Side-chain swaps in a minibinder against a Bacteroidota HNH nuclease domain-containing protein

The most distinctive residue at this site is a target lysine that the starting binder holds through backbone hydrogen bonds, a salt bridge and aromatic packing. The target is an HNH nuclease domain-containing protein from Bacteroidota, and the binder is an 84-residue helical minibinder. All structures and binding changes here come from computation, not measurement.

Target: MSKTRKPVAYKLKTILQKEINSLCPFCSDDNVDHFEIHHINENPSENNIENLLMLCPLCHSKITKGDLTYNDVLAAKRYLAIRNQNSNKIQSINKLIIGGDVSNSTIANSLSANTIIYKGKTKPKMEYADGSIGKIAESKNYISYLIKRYNEFKLNEVGKEKMNYKAIYSSIIKEFRASAYQIPLSQIEILSNYLKKRIDNTRLGRINQGKGIKNYSSFEDVY

Starting binder: SLIARGREILAGMDPNSEATLDAMKRIFERILDEGIEDENGGPTMFEPISDDLFEEILLLMLVAIDTNNLELFKEMLDELQEAL

Computed backbone of the complex, before any changes:
Amino acid sequence: MSKTRKPVAYKLKTILQKEINSLCPFCSDDNVDHFEIHHINENPSENNIENLLMLCPLCHSKITKGDLTYNDVLAAKRYLAIRNQNSNKIQSINKLIIGGDVSNSTIANSLSANTIIYKGKTKPKMEYADGSIGKIAESKNYISYLIKRYNEFKLNEVGKEKMNYKAIYSSIIKEFRASAYQIPLSQIEILSNYLKKRIDNTRLGRINQGKGIKNYSSFEDVY
Amino acid sequence: SLIARGREILAGMDPNSEATLDAMKRIFERILDEGIEDENGGPTMFEPISDDLFEEILLLMLVAIDTNNLELFKEMLDELQEAL
């Protein structure tokens, strides 16, 4: 009798969906009811987390056709593992493959558009990945609000002569390994809490907390 | 300067060595810290660079580190110096 493929257990499917934060790791599609599971080494009987990757049907077809290579899949899996250590470092999957050249993949063509524009030294057009904070107006506006709030409190603390407007953006890149608006929408709570902590730790933020004055509105209060 | 020192450290390094990857990480961390440090010393050395361009250079340096791409990292150091 031939050996049949082993079905992926429901608990593994839940873990894989959490790993990708319910967004396709390649295109940020959010139609999770249609997501599929790819066996990275193409052995359908090996059902462990390290050999499985959940993704949308379109990107799964791209793997089958060779538009997404084995190395593209390994890079995405490694990025997800690093992100999910609950570390302070997060990188957008689109930025993982910019300039990293995974041997002339179809993904490299969309990456190269940003890299080519940048090397031409024209002002690059900011293109946010689907499912990123920057692609959704409400999420982008809230994060922008928190960043502005921090800069206002910091300006109050240090004055115009000493104000460093690059500090918060550099801090986000250091903490998340991505710009604020390229971070996946699923991570907005983590980014928001980071920004809220930064506001609270300013001089005015500490004074306000001691007086019971709120330093910022919540996302739910604004949206 | 911080950028010139970074280029000197990387000059002649083997692009495939662990020492090169470690050097890129250290140079990047110093550049990030200089962009963050400000409170008692005023604006950073990077103030003349627009915020959008500065972020893009940092993100491409991060991609270079994550992909072990010394040539991309060197190009981004040169872009950072040129933008100043």

That lysine is target K166, held by binder F46, I49, D51 and F54. On binder helix 2, E29 and D33 pair with target K174, while helix 3 lies against target Y169 and I173. Every swap below is in the binder.

1. In silico, E29K, N40D and E75D together should sharply lower affinity for the target. Originally, E29 forms a salt bridge with target K174, E75 forms one with target K119, and loop residue N40 grazes target K162. The variant has no reliable pose. Placing a lysine opposite a lysine is a likely culprit, though the swaps are not separated. The starting design stays.

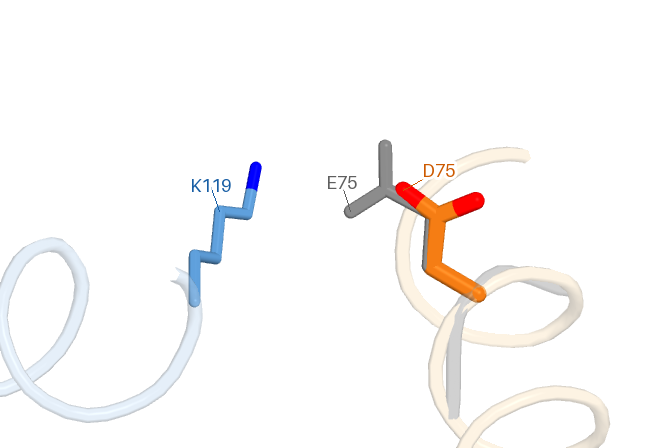
E75D laid onto the earlier pose near target K119, with the old side chain gray, the new one orange and target residues blue. Throughout, dashed lines are the polar contacts of just the one model drawn; the discussion ignores those that don't recur across predictions.

2. The binder is altered by E37D and E39D, and its predicted grip stays about as it was. Both loop residues keep their charge and lose a methylene. Position 37 still brushes target N164, while position 39 leaves target K154 as the pose shifts. That contact seems to be worth little here, and neither swap is kept.

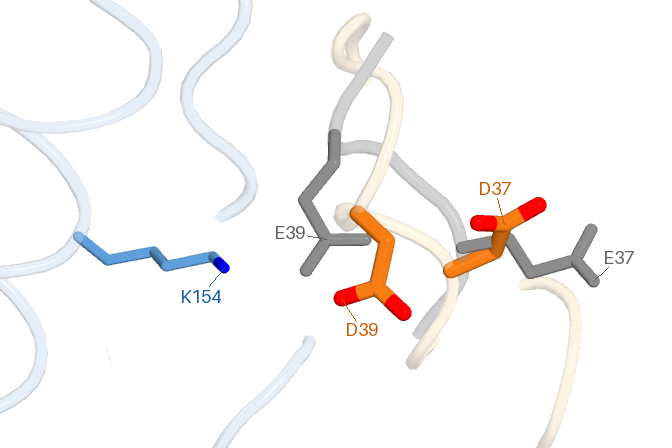
E39D and E37D, with target K154.

3. Within the binder, the E55L and E82D changes greatly decrease predicted affinity. E55 on helix 3 rests against target Y169 and I173, whereas E82 on helix 4 has no lasting contact, so suspicion falls on E55L. The spot may need a polar tip, but the variant cannot be placed well enough to check. Both are dropped.

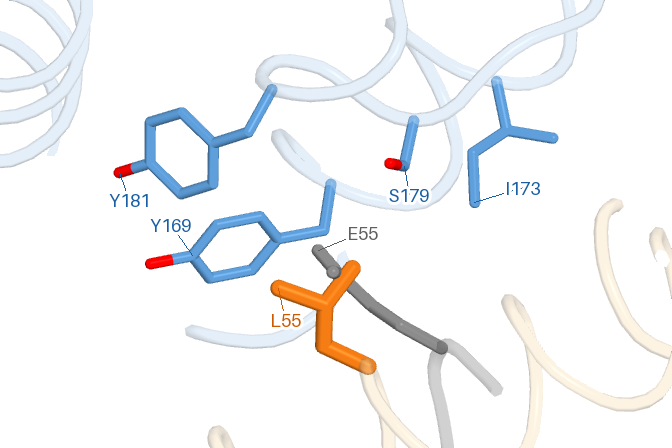
E55L among target Y169, I173, S179 and Y181.

4. Computed for F28Y, I36N and G42W: much weaker binding, so none is kept. I36 on helix 2 lies across target S170, S171 and K174, F28 skims target I173, and loop residue G42 skims target K162. No dependable pose emerges. Asparagine may give up useful nonpolar packing, and tryptophan may not fit a loop shaped around glycine.

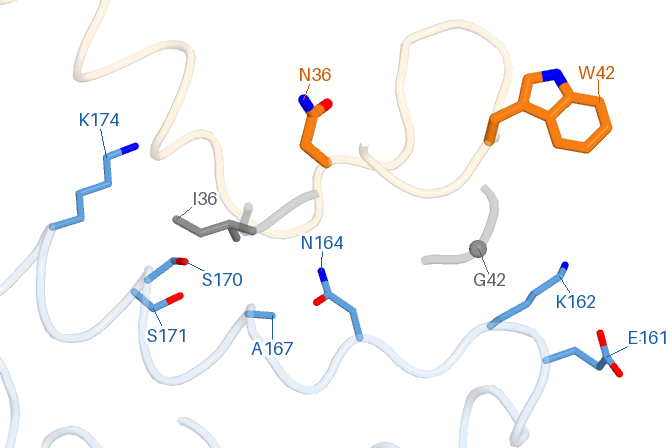
I36N and G42W laid onto the earlier pose, near target K162, N164, S170, S171 and K174.

5. L32V, E39W and M76H may render the binder less potent at binding than the best design so far, according to the prediction. Beforehand, L32 on helix 2 meets target S170 and K174, E39 meets target K154, and M76 on helix 4 meets target Y118. The new placement is uncertain, but a shorter valine and a more polar histidine could each weaken packing. All are discarded.

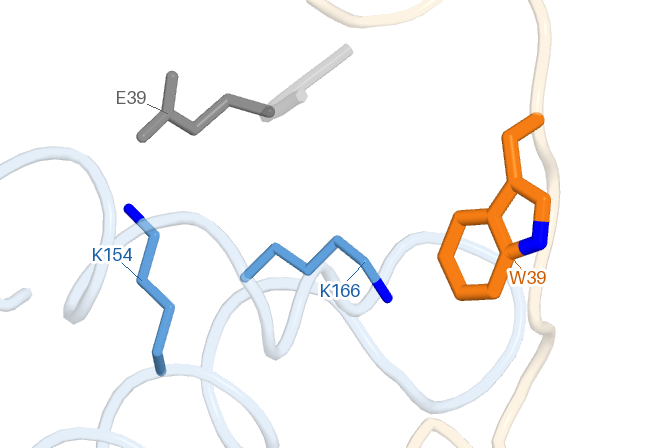
E39W laid onto the earlier pose, with target K154 and K166.

6. With S50P, the binder is expected to bind far more tightly. The serine, in the loop just before helix 3, hardly reaches target K166, while the proline sits against target Y118. The backbone of binder P48 now hydrogen bonds to that tyrosine, and binder L53 and E56 reach target K123 and K125, although binder L59 leaves target I173 and A178. Proline stacks well on aromatic rings and restricts the backbone, and either could explain the gain. S50P is carried forward.

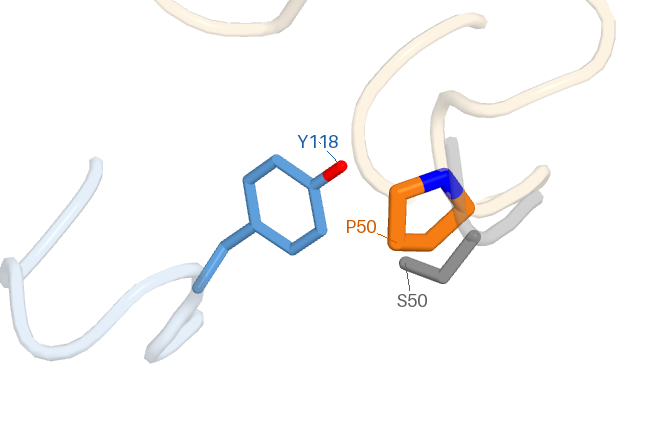
S50P beside target Y118.

7. In silico, T44D should lower affinity by a wide margin. The loop threonine only brushes target N164 and K166, whereas aspartate contacts both and forms a salt bridge with the lysine. However, the pose shifts, binder P48 and P50 lose target Y118, and binder L32 loses target I173. The new charge pair apparently costs more than it returns, so T44 stays for this step.

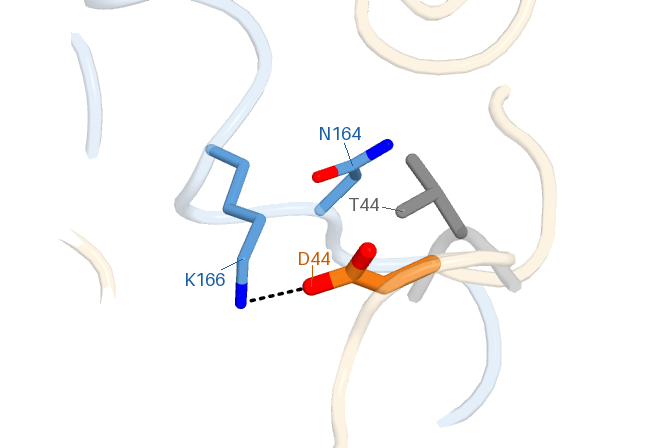
T44D with target N164 and K166, the old binder laid onto the new pose.

8. The binder is altered by G41D and E56Y, and its modelled grip is loosened. E56 on helix 3 lies against target K125 and hydrogen bonds to the backbone of target M126. Tyrosine trades this for packing against target P124 and M126, while D41 in the loop presses closer to target K162 than glycine does. The lost hydrogen bond or the lost glycine flexibility could be responsible. Neither swap is kept.

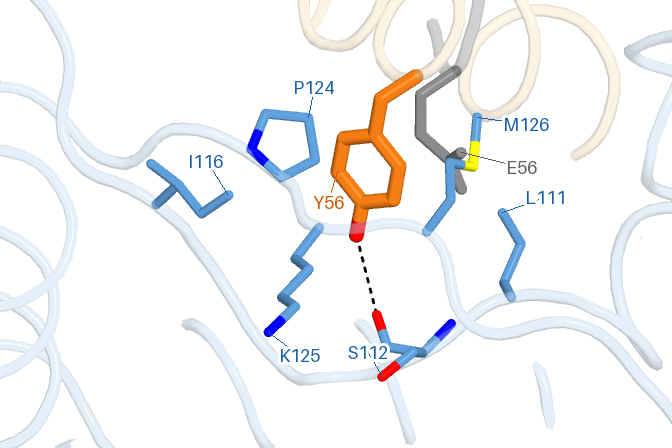
E56Y near target I116, P124, K125 and M126.

9. Within the binder, the E37M and E55D changes increase computed affinity. Position 37 goes from packing against target N164 to bonding with it through the binder backbone. D55 keeps target Y169 but gives up target S179, and binder A83 leaves target Y118. Unlike leucine in step 3, aspartate preserves the charge at 55, though the contacts do not clearly explain the gain. Both swaps join S50P.

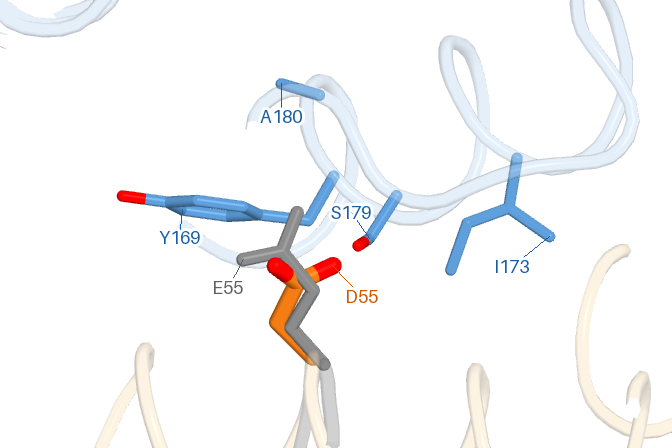
E55D with target Y169, I173, S179 and A180.

10. Computed for N69D: far weaker binding than the best design so far. Loop residue N69 hydrogen bonds to the backbone of target L96, and D69 finds no stable partner. The pose shifts, and binder P50, L53 and E56 lose target Y118, K123 and I116, respectively. An amide can donate a hydrogen bond where a carboxylate cannot, which probably matters here. N69 is retained.

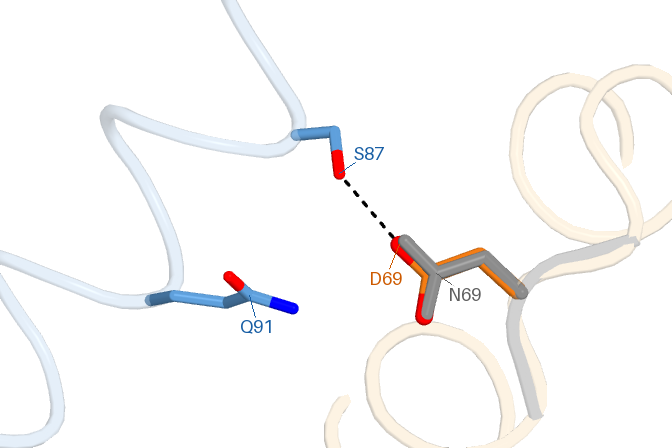
N69D with target S87 and Q91, the old binder laid onto the new pose.

11. N40M, E47Y and E56M may render the binder far less potent at binding, as modelled. In the best design so far, N40 hydrogen bonds to target K154, and loop residue E47 touches target Y165 while its backbone bonds to target K166. E56 pairs with target K125 and bonds to the backbone of target M126. The variant has no trustworthy pose, plausibly because several polar anchors go at once. It is set aside.

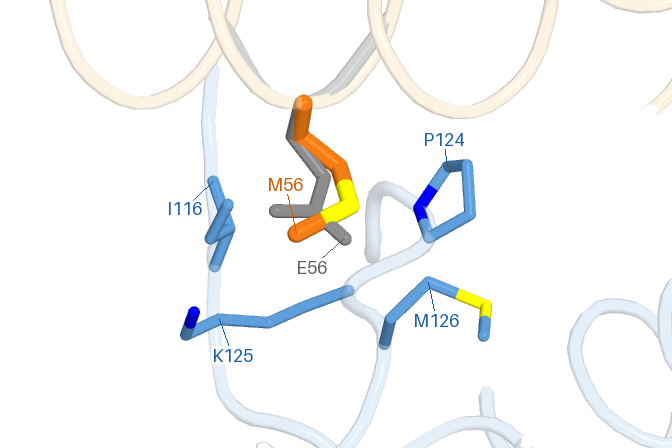
E56M laid onto the earlier pose, with target I116, P124, K125 and M126.

12. With E39D and G42A, the binder is expected to bind much less tightly. By now E39 hydrogen bonds to target Y150, touches target A167 and pairs with target R198, while G42 bonds backbone to backbone with target K162. Neither replacement holds a contact. E39D is tolerated in step 2, so either glutamate's reach matters more with these partners or the loop needs its glycine. Both swaps are dropped.

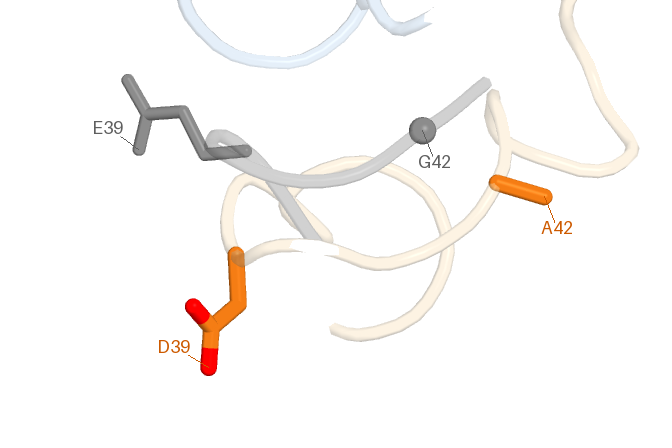
E39D and G42A, the old binder laid onto the new pose, with no target residue near enough to draw.

13. In silico, G41D and L62K should lower affinity steeply. L62 on helix 3 leans on target R177. The variant adopts a different pose, with K62 just grazing target S105 and D41 off the target. Repulsion between lysine and arginine is a reasonable guess, but G41D also appears in the weaker design of step 8. Neither is kept.

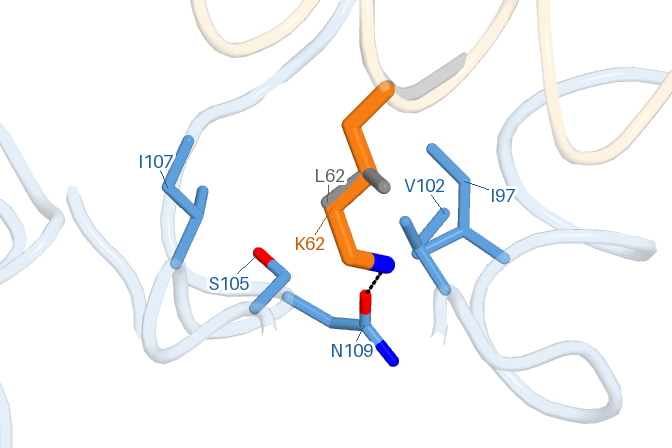
L62K near target V102, S105 and I107, the old binder laid onto the new pose.

14. The binder is altered by T44S, L59A and E75V, and its predicted grip is tightened. S44 settles against target K166 without the charge added in step 7. On helix 3, A59 loses leucine's contact with target S179, keeps target M126 and Q182, and adds a backbone hydrogen bond to the latter. Position 75 moves from target I93 and L96 to target P124, a good nonpolar partner for valine. In the shifted pose, binder E29 and E47 gain salt bridges to target K174 and K166, while binder P50 and L53 leave target Y118. A smaller residue at 59 may let the helix seat differently, but no swap can be credited alone. All three are kept.

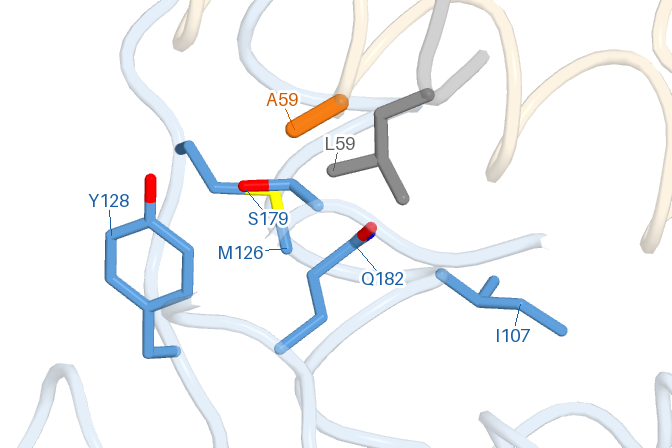
L59A among target I107, M126, Y128, S179 and Q182.

15. Within the binder, the E56D and A59I changes greatly decrease expected affinity. D56 keeps glutamate's contacts with target M126, whereas I59 abandons target M126 and Q182 for target I173, A178 and S179. The pose shifts, and although binder D66 gains a salt bridge to target R177, binder E29 loses its bridges to target K174 and R177. Branched bulk at 59 seems the likelier cause. Both swaps are rejected.

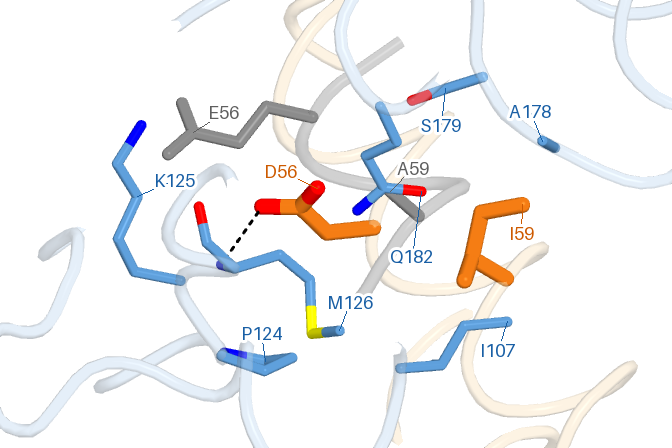
A59I and E56D near target K125, M126, A178, S179 and Q182.

The best design overall comes from step 14 and carries E37M, T44S, S50P, E55D, L59A and E75V. It is predicted to bind far better than the start, with a confidently modelled interface.

Final binder: SLIARGREILAGMDPNSEATLDAMKRIFERILDEGIMDENGGPSMFEPIPDDLFDEILALMLVAIDTNNLELFKVMLDELQEAL

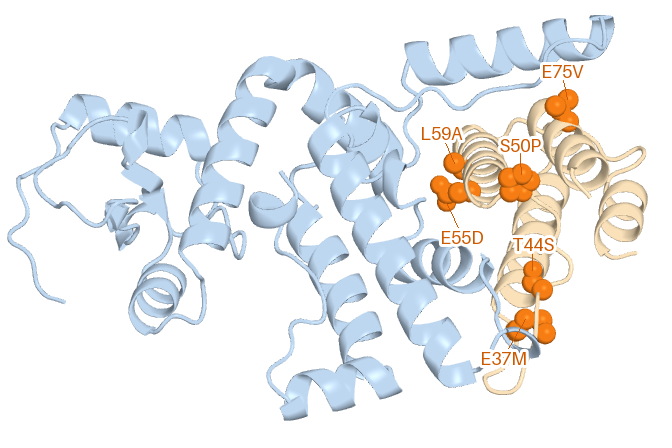
The final complex, with the target pale blue, the binder pale orange and side chains that differ from the start as orange spheres.

The predictions favor a binder that surrounds a nonpolar core with acids aimed at the target's basic residues. Binder F28, L32, L58 and L62 cover target I173, and binder F54 lies against target K166 and Y169. Around them, binder E29 and D33 pair with target K174, E47 and D51 with target K166, and E79 with target K123. The target loop from P124 to M126 takes nonpolar binder L60, V63, V75 and M76, plus a hydrogen bond from binder E56.

In the binder, single swaps support proline at 50, asparagine over aspartate at 69, and no aspartate at 44. Grouped swaps suggest, less firmly, a small residue at 59, an acid at 55, glutamate at 39 and 56, isoleucine at 36 and glycine at 41 and 42. They also argue against lysine at 29 or 62, where it would face the target's own positive charges.